The target is a DUF4387 domain-containing protein from Bacillota.

Target sequence: MAETKNIRELVDVIRSKNAGPYEITFDFIFKSFDIYEKVKASKVINERLIAELYDIAIEDVISVINYDQAKAIKATIVRPRSSGAVGETDVYGAQQHAPLLSIEVPWERSKYEED

Starting nanobody sequence: QVQLQESGGGLVQAGGSLRLSCAASERSSSIIDMGWFRQGPGKEREFAAAIGWNTGSTYYADSVKGRFTISRDNDKNTVYLQMNSLKPDDTAVYYCAALVGRELPDGGREIKWGYWGQGTQVTVSS

Structure prediction before any mutation:
Amino acid sequence: MAETKNIRELVDVIRSKNAGPYEITFDFIFKSFDIYEKVKASKVINERLIAELYDIAIEDVISVINYDQAKAIKATIVRPRSSGAVGETDVYGAQQHAPLLSIEVPWERSKYEED
Amino acid sequence: QVQLQESGGGLVQAGGSLRLSCAASERSSSIIDMGWFRQGPGKEREFAAAIGWNTGSTYYADSVKGRFTISRDNDKNTVYLQMNSLKPDDTAVYYCAALVGRELPDGGREIKWGYWGQGTQVTVSS
Repeated sequence: MAETKNIRELVDVIRSKNAGPYEITFDFIFKSFDIYEKVKASKVINERLIAELYDIAIEDVISVINYDQAKAIKATIVRPRSSGAVGETDVYGAQQHAPLLSIEVPWERSKYEED
Repeated sequence: QVQLQESGGGLVQAGGSLRLSCAASERSSSIIDMGWFRQGPGKEREFAAAIGWNTGSTYYADSVKGRFTISRDNDKNTVYLQMNSLKPDDTAVYYCAALVGRELPDGGREIKWGYWGQGTQVTVSS
């Protein structure tokens, strides 16, 4: 049985920032280098996943880039039309980040050293 | 500014149960999730469980799935952690935490575990 961990337990913070009038970036900043390396190696955070989470075309996911020294993965997307006003009514960013909170990362930690 | 206060910790024998409570001083619209972390002796603090404050969706670490249940009472701004089938390895200080969103000075936004309680000790004896 494959175990997973929800992104909530893996990140230190998720940040977002407008990257122009129609683009937004999300930075997943992980709690440790060990966690970051496992999430990076899983490849679960990718363009297809981001497109699916935000219900946008894959070409509207501009990039998903790993930054090893920052323990971070940055996703840049074209801002979804239905959420174009989300930042204006979503003062604390809860709705614009909500799709990201559903991310489950495959996690291999089950190992009873057969003793 | 939200303050979190845990209660319900104590000493229990293995196989027993405890129910932790965490009361938030107010219902802030910045709160996304409420959750529990724990830190055992000589260990790093680890995630145990979370519940979406508005959604009710629950999330559990694999080490507690099936034994712990997180729930909420929105009228009391309180979350609960029902801990059953307790094991000595569950011995830890349990911290309530709130996942919150906020605006940053540069106009960006972030979500993080931004509010923490003082912790309540749970000790499971064999």

All structures and binding effects here are computed, not measured, and may be mistaken.

## Mutant 1: Asp33Glu

Asp33Glu lengthens an acidic side chain in the nanobody's CDR1 (numbering is sequential along each chain). The aspartate lies against target Arg8 and forms a salt bridge with it. The mutant comes out ahead in the prediction and becomes the parent, the design that further substitutions are made on and compared with.

Glu33 keeps the salt bridge, while binder Phe47 now packs against Arg8. Binder Tyr59 and Asp62 gain hydrogen bonds to target Glu104 and Thr4, respectively. The longer side chain may preserve the charge pair while letting its neighbors settle more comfortably.

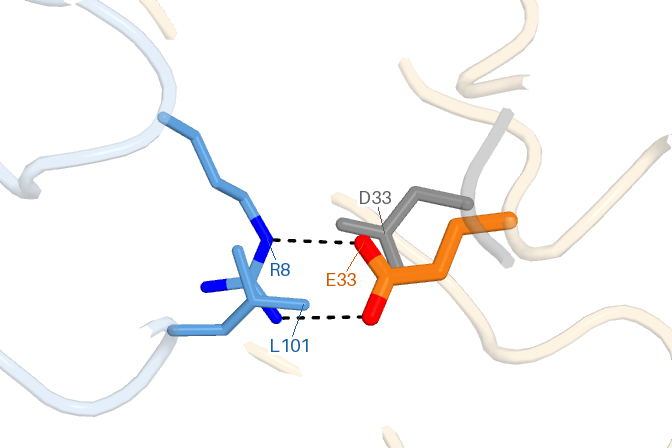
Asp33Glu, with the old side chain in gray, the new one in orange, and target Arg8 and Leu101 in blue. Here and below, any dashes link polar atoms that lie close in one sampled model; the text follows the consensus of the predictions, so the two can differ.

## Mutant 2: Glu33Tyr + Gly108Lys + Arg109His

This mutant replaces the partner of target Arg8 along with two CDR3 residues. Gly108 grazes target Ser16 and Lys17, while Arg109 pairs backbone to backbone with Ser16, forms a salt bridge with target Asp90 and rests on Gly93. The calculation strongly disfavors the combination and finds no reliable binding pose. Losing the acid at position 33 is a plausible cause, though the CDR3 changes may contribute.

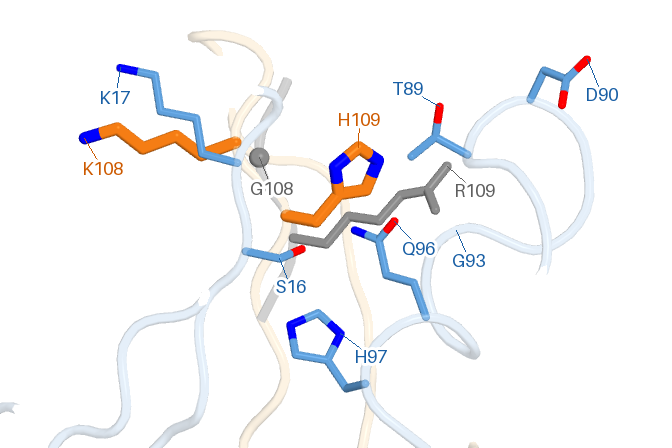
Arg109His and Gly108Lys near target Ser16, Lys17, Asp90 and Gly93.

## Mutant 3: Gly108Ser + Arg109Gln + Glu110Asp

Three consecutive CDR3 residues change: Gly108 beside target Lys17, Arg109 at Ser16 and Asp90, and Glu110, which lies across target Val13 and Arg15. The result is inferior by the score.

Ser108 contacts target Arg15 and Lys17, and Asp110 forms a salt bridge with Arg15. Gln109 keeps the backbone bond but trades Asp90 and Gly93 for a hydrogen bond to target Gln96, and binder Tyr59 leaves Arg8. The new polar contacts apparently do not repay these losses.

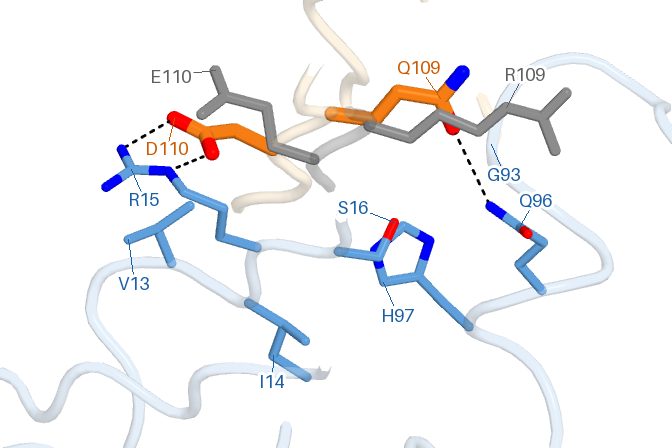
Arg109Gln and Glu110Asp with target Val13, Arg15, Ser16 and Gln96.

## Mutant 4: Glu33Leu + Gly101Asn + Leu104Phe

In the parent, Glu33 pairs with target Arg8, while in CDR3 Gly101 skims target Tyr92 and Leu104 leans on Arg15. Replacing all three is predicted to be highly deleterious, and the complex can no longer be modelled with confidence. Leucine cannot balance the charge of Arg8, which may be the trouble, but its effect is not isolated.

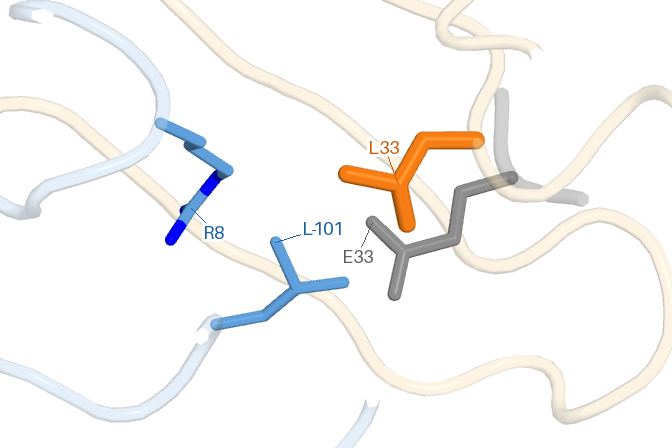
Glu33Leu beside target Arg8 and Leu101.

## Mutant 5: Ser30Asn + Ile32Tyr

Both substitutions enlarge CDR1 residues facing a target loop, where Ser30 touches Tyr92 and Ile32 touches Ala94. The mutant comes out behind in the prediction.

Asn30 has no stable contact, and Tyr32 only brushes target Asp90 and Ala94. The nanobody shifts, losing its hydrogen bonds to target Glu104 and Thr4. The larger side chains may fit poorly against this loop.

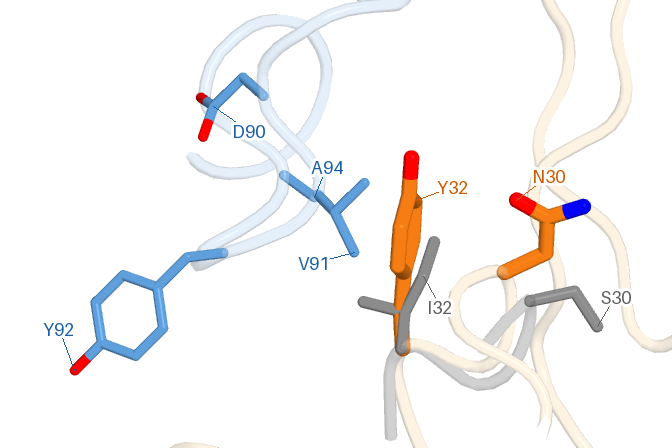
Ile32Tyr and Ser30Asn with target Asp90, Val91, Tyr92 and Ala94.

## Mutant 6: Ile32Arg

Ile32Arg puts a long, charged side chain where isoleucine meets target Ala94. The calculation disfavors it. Arg32 still reaches Ala94, but binder Ile111 comes off target Leu101 and binder Asp62 loses its hydrogen bond to Thr4. Together with the tyrosine mutant, this suggests that a compact hydrophobic residue suits position 32.

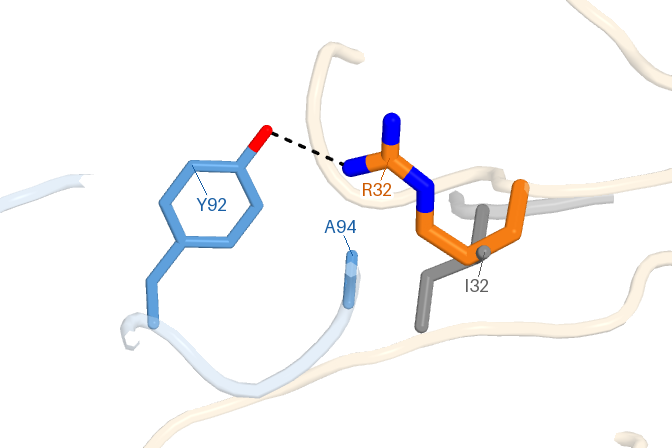
Ile32Arg next to target Tyr92 and Ala94.

## Mutant 7: Glu33Gln + Asp106Glu

These conservative substitutions both fall on salt bridges, from Glu33 to target Arg8 and from CDR3 Asp106 to target Lys17. By the score the pair is far inferior to the parent, and no dependable pose emerges. Glutamine has nearly the shape of glutamate without its charge, so the charge at position 33 probably matters, although the longer acid at 106 could share the blame.

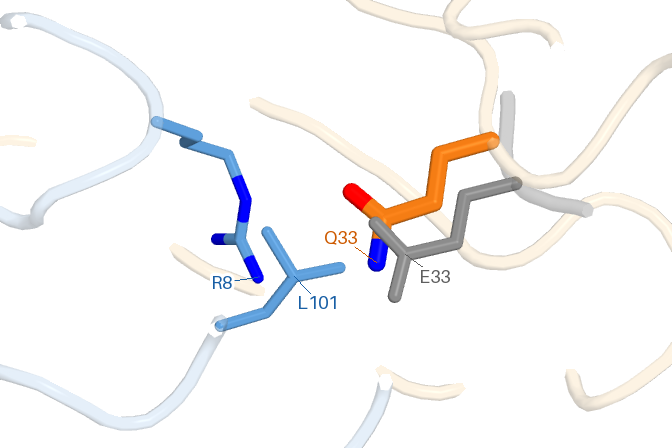
Glu33Gln with target Arg8 and Leu101.

## Mutant 8: Gly108Asn

Gly108Asn adds a side chain where the binder makes only glancing contact with target Ser16 and Lys17. It is predicted to be deleterious.

Asn108 packs against Lys17, but binder Asp106 loses its salt bridge to that lysine, and the hydrogen bonds to target Glu104 and Thr4 disappear. Glycine may give the loop the room or flexibility to place Asp106.

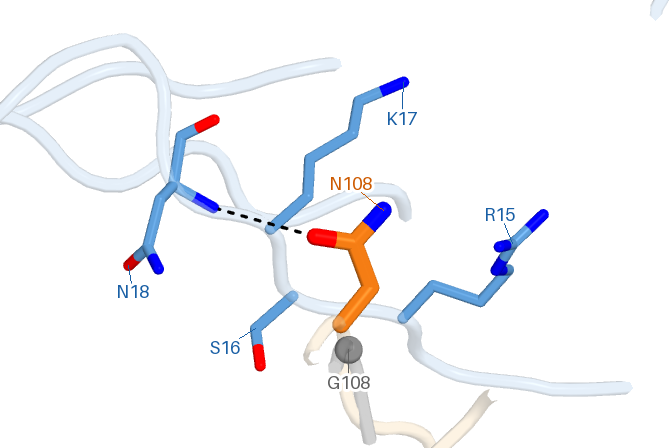
Gly108Asn alongside target Arg15, Ser16, Lys17 and Asn18.

## Mutant 9: Gly101Ile + Arg102Phe + Arg109Pro

Binder Gly101 and Arg102 lie at the fringe of target Tyr92, whereas Arg109 bonds to target Ser16 and Asp90. Making all three nonpolar leaves the mutant far behind in the prediction, with no trustworthy placement on the target. Proline has no backbone NH and restricts the chain, so it could disrupt the pairing with Ser16. The added bulk at 101 may also interfere.

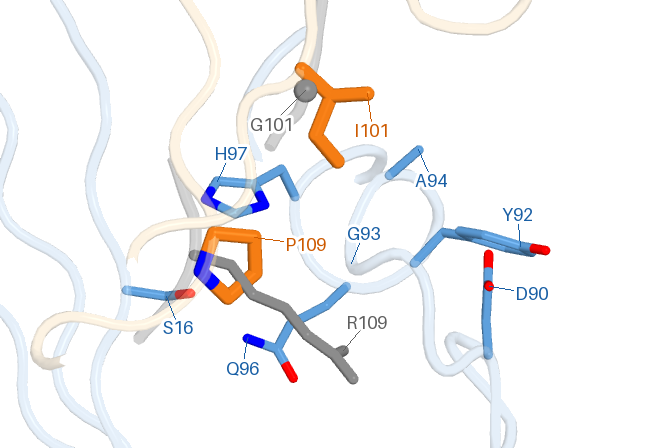
Arg109Pro and Gly101Ile near target Ser16, Asp90, Tyr92 and His97.

## Mutant 10: Glu33Asp + Arg109Ser

The acid facing target Arg8 returns to its starting length, and serine replaces the arginine that reaches target Asp90 and Gly93. This mutant is inferior by the score.

Asp33 retains the salt bridge. Ser109 keeps the backbone pairing and adds hydrogen bonds to target Ser16 and Gln96, but gives up Asp90. The contacts that binder Phe47, Tyr59 and Asp62 gain in mutant 1 vanish, so the shorter acid likely explains part of the decline.

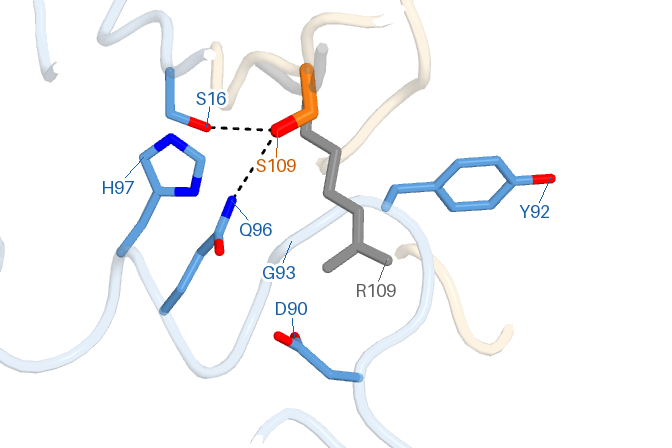
Arg109Ser with target Ser16, Asp90, Gly93 and Gln96.

## Mutant 11: Asp106Ala + Ile111Ser

Binder Asp106 pairs with target Lys17. Ile111 bonds to the backbone of target Ile14 and sets its side chain among Ile14, His97 and Leu101. Shrinking both residues is heavily disfavored by the calculation, which yields no credible pose. The likely cost is the loss of a salt bridge and a hydrophobic anchor, in unknown proportions.

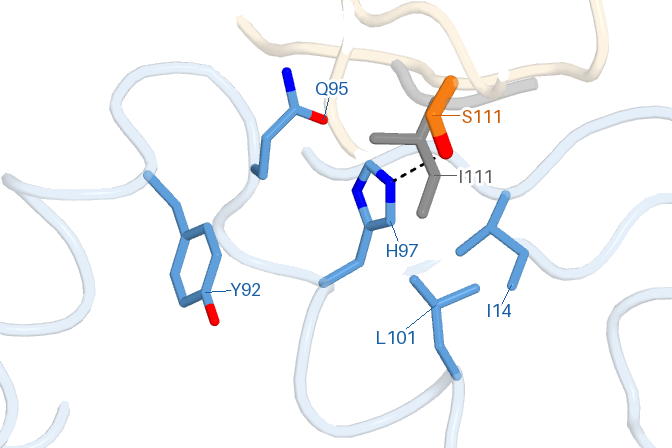
Ile111Ser among target Ile14, His97 and Leu101.

## Mutant 12: Tyr59Ile + Lys112Phe

Tyr59 in CDR2 lies against target Asn6, Arg8 and Glu104, hydrogen bonding to the last, and Lys112 in CDR3 rests on target Val13. The two substitutions together are predicted to be beneficial, and both join Glu33 in the new parent.

Ile59 holds on to Asn6 and Arg8 but not Glu104, and Phe112 stays on Val13. Binder Asp62 gains a hydrogen bond to the backbone of target Thr4, while Ile32 leaves target Ala94. A phenyl ring is plausibly a better partner for valine than lysine is, but either substitution could supply the gain.

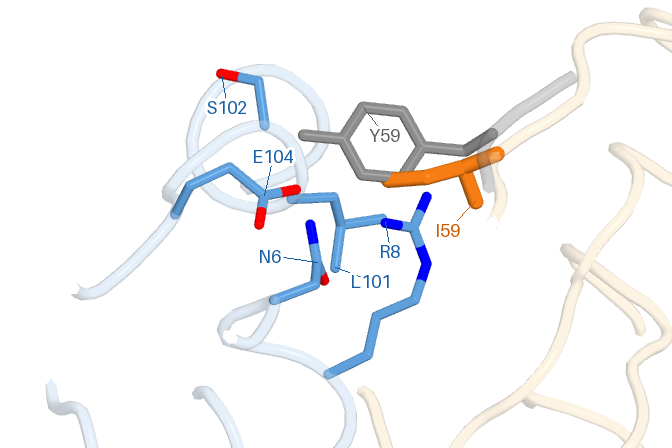
Tyr59Ile beside target Asn6, Arg8 and Glu104.

## Mutant 13: Glu110Ser

Glu110Ser removes a side chain that, in the current parent, covers target Val13 and Arg15 and forms a salt bridge with the arginine. The mutant comes out far behind in the prediction. Ser110 makes only faint contact with target Val13, Ile14 and Arg15, so the loop appears to lose both packing and charge pairing with nothing in return.

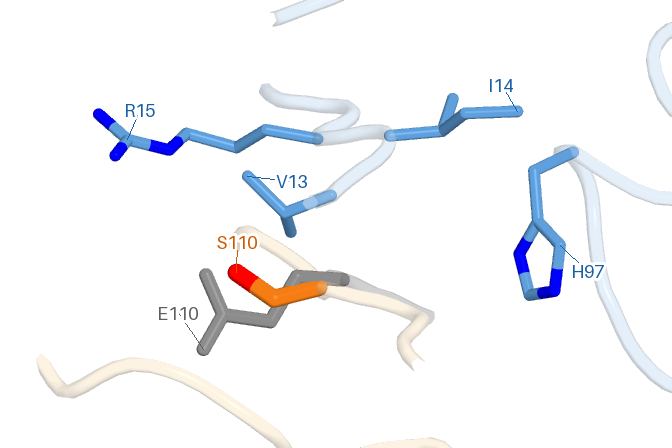
Glu110Ser opposite target Val13, Ile14 and Arg15.

## Mutant 14: Arg109Lys + Glu110Thr

Arg109 in this parent pairs with the backbone of target Ser16 and touches Ala94, and Glu110 bridges to target Arg15. The calculation disfavors the double substitution.

Lys109 keeps the backbone bond and meets target Val91 and Gly93, while CDR1 regains contact with target Tyr92 and Ala94. Thr110 loses the salt bridge but still packs against Val13 and Arg15, which may be why the penalty is smaller than for serine alone.

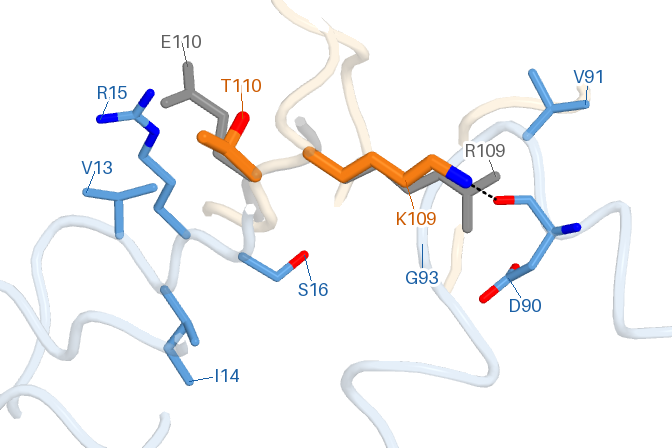
Arg109Lys and Glu110Thr with target Val13, Arg15, Ser16, Val91 and Gly93.

## Mutant 15: Gly101Arg + Arg109Phe + Glu110Ser

Binder Gly101 has no lasting contact in the parent, Arg109 engages target Ser16 and Ala94, and Glu110 holds target Val13 and Arg15. The triple mutant is superior by the score and becomes the parent.

The nanobody repositions. Arg101 hydrogen bonds to target His97 and the backbone of Gln95, and Phe109 keeps the backbone pairing while nestling against target Ser16, Gln95, His97 and Leu100. Binder Ile32 also reaches His97, Asp106 exchanges target Lys17 for a backbone hydrogen bond with Asn18, and Ile111 stops packing against target Ile14.

Ser110 still makes little contact. Since that substitution is so costly alone, the gain probably comes from Arg101, Phe109 or both, in a pose that depends less on target Arg15.

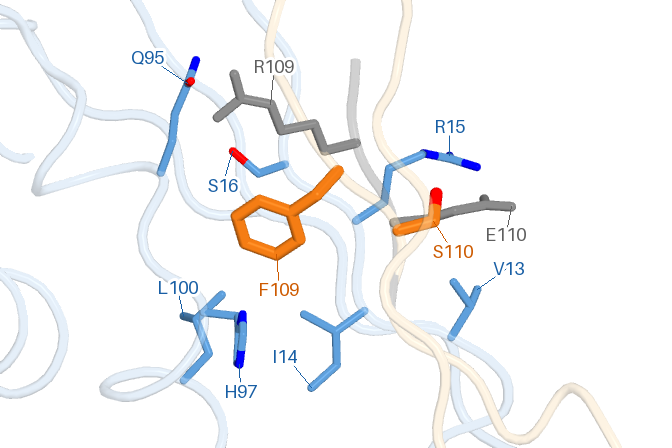
Arg109Phe and Glu110Ser with target Arg15, Ser16, Gln95, His97 and Leu100.

## Mutant 16: Leu99Phe + Phe109Leu + Ser110Thr

In CDR3, Leu99 touches target Leu101, Phe109 fills the space by target Gln95, His97 and Leu100, and Ser110 hovers near target Val13 and Arg15. Changing all three is predicted to be strongly deleterious.

Phe99 adds contact with target Arg8, and Thr110 settles on Val13 and Arg15. Leu109 keeps its backbone bond but packs only against target Ala94, while binder Arg101 loses its bond to Gln95 and Ile32 leaves His97. The ring at 109 may support this whole cluster, though extra bulk at 99 could also displace it.

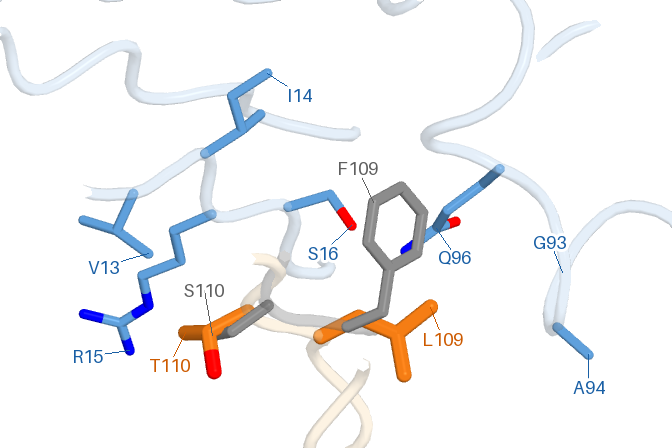
Phe109Leu and Ser110Thr near target Val13, Arg15, Ser16 and Ala94.

## Mutant 17: Met34Leu

Met34Leu alters a CDR1 residue with no persistent target contact. It is predicted to be neutral and is not carried forward. Leu34 likewise stays out of the interface, consistent with a mild hydrophobic exchange that the target does not sense.

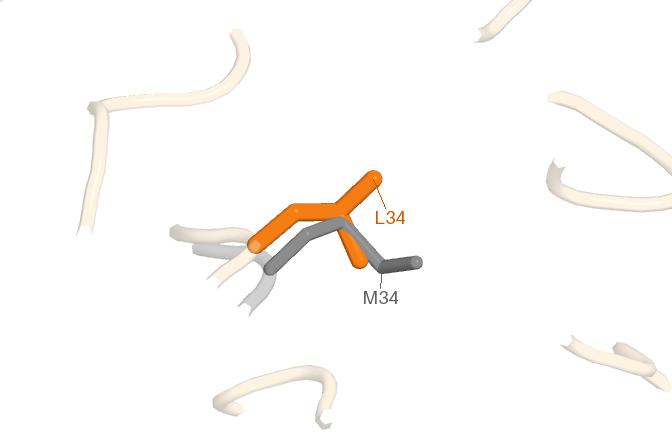
Met34Leu, with no target residue close enough to draw.

## What the predictions favor

The best design is mutant 15, which carries Asp33Glu + Tyr59Ile + Gly101Arg + Arg109Phe + Glu110Ser + Lys112Phe. It comes out far ahead of the starting nanobody in the prediction, with a confidently modelled interface.

Final sequence: QVQLQESGGGLVQAGGSLRLSCAASERSSSIIEMGWFRQGPGKEREFAAAIGWNTGSTIYADSVKGRFTISRDNDKNTVYLQMNSLKPDDTAVYYCAALVRRELPDGGFSIFWGYWGQGTQVTVSS

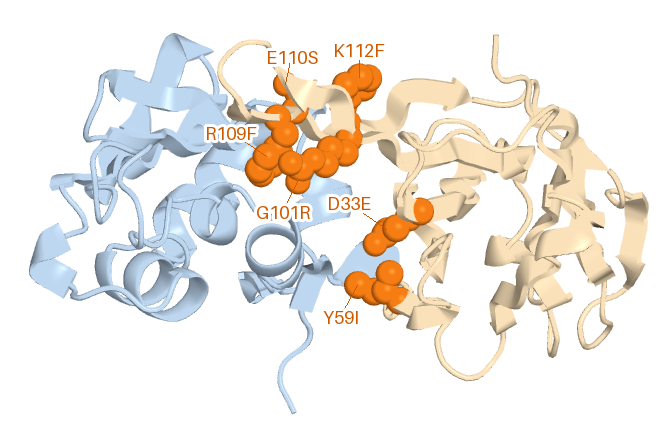
The final complex, with the target in pale blue, the binder in pale orange and the side chains that differ from the start as orange spheres.

Around target Arg8, the predictions favor an acid at binder position 33, preferably glutamate, with binder Phe47, Ile59 and Trp113 gathered around the same arginine. Along the target strand from Val13 to Asn18, they favor a CDR3 that pairs its backbone through positions 109 and 111, with glycine at 108 and hydrophobic side chains at 111 and 112. At the helical patch from target Gln95 to Leu101, the preferred binder combination is an aromatic ring at 109, arginine at 101, and aliphatic residues at 32 and 99. Ile59 and Phe112 are supported only as a pair, as are Arg101 and Phe109.

The calculation argues against uncharged residues at 33, tyrosine or arginine at 32, proline at 109 and a small polar residue at 111, although most of this evidence comes from combined substitutions. Glutamate at 110 is best kept for target Arg15 unless new contacts, such as those on the helical patch, make up for its loss.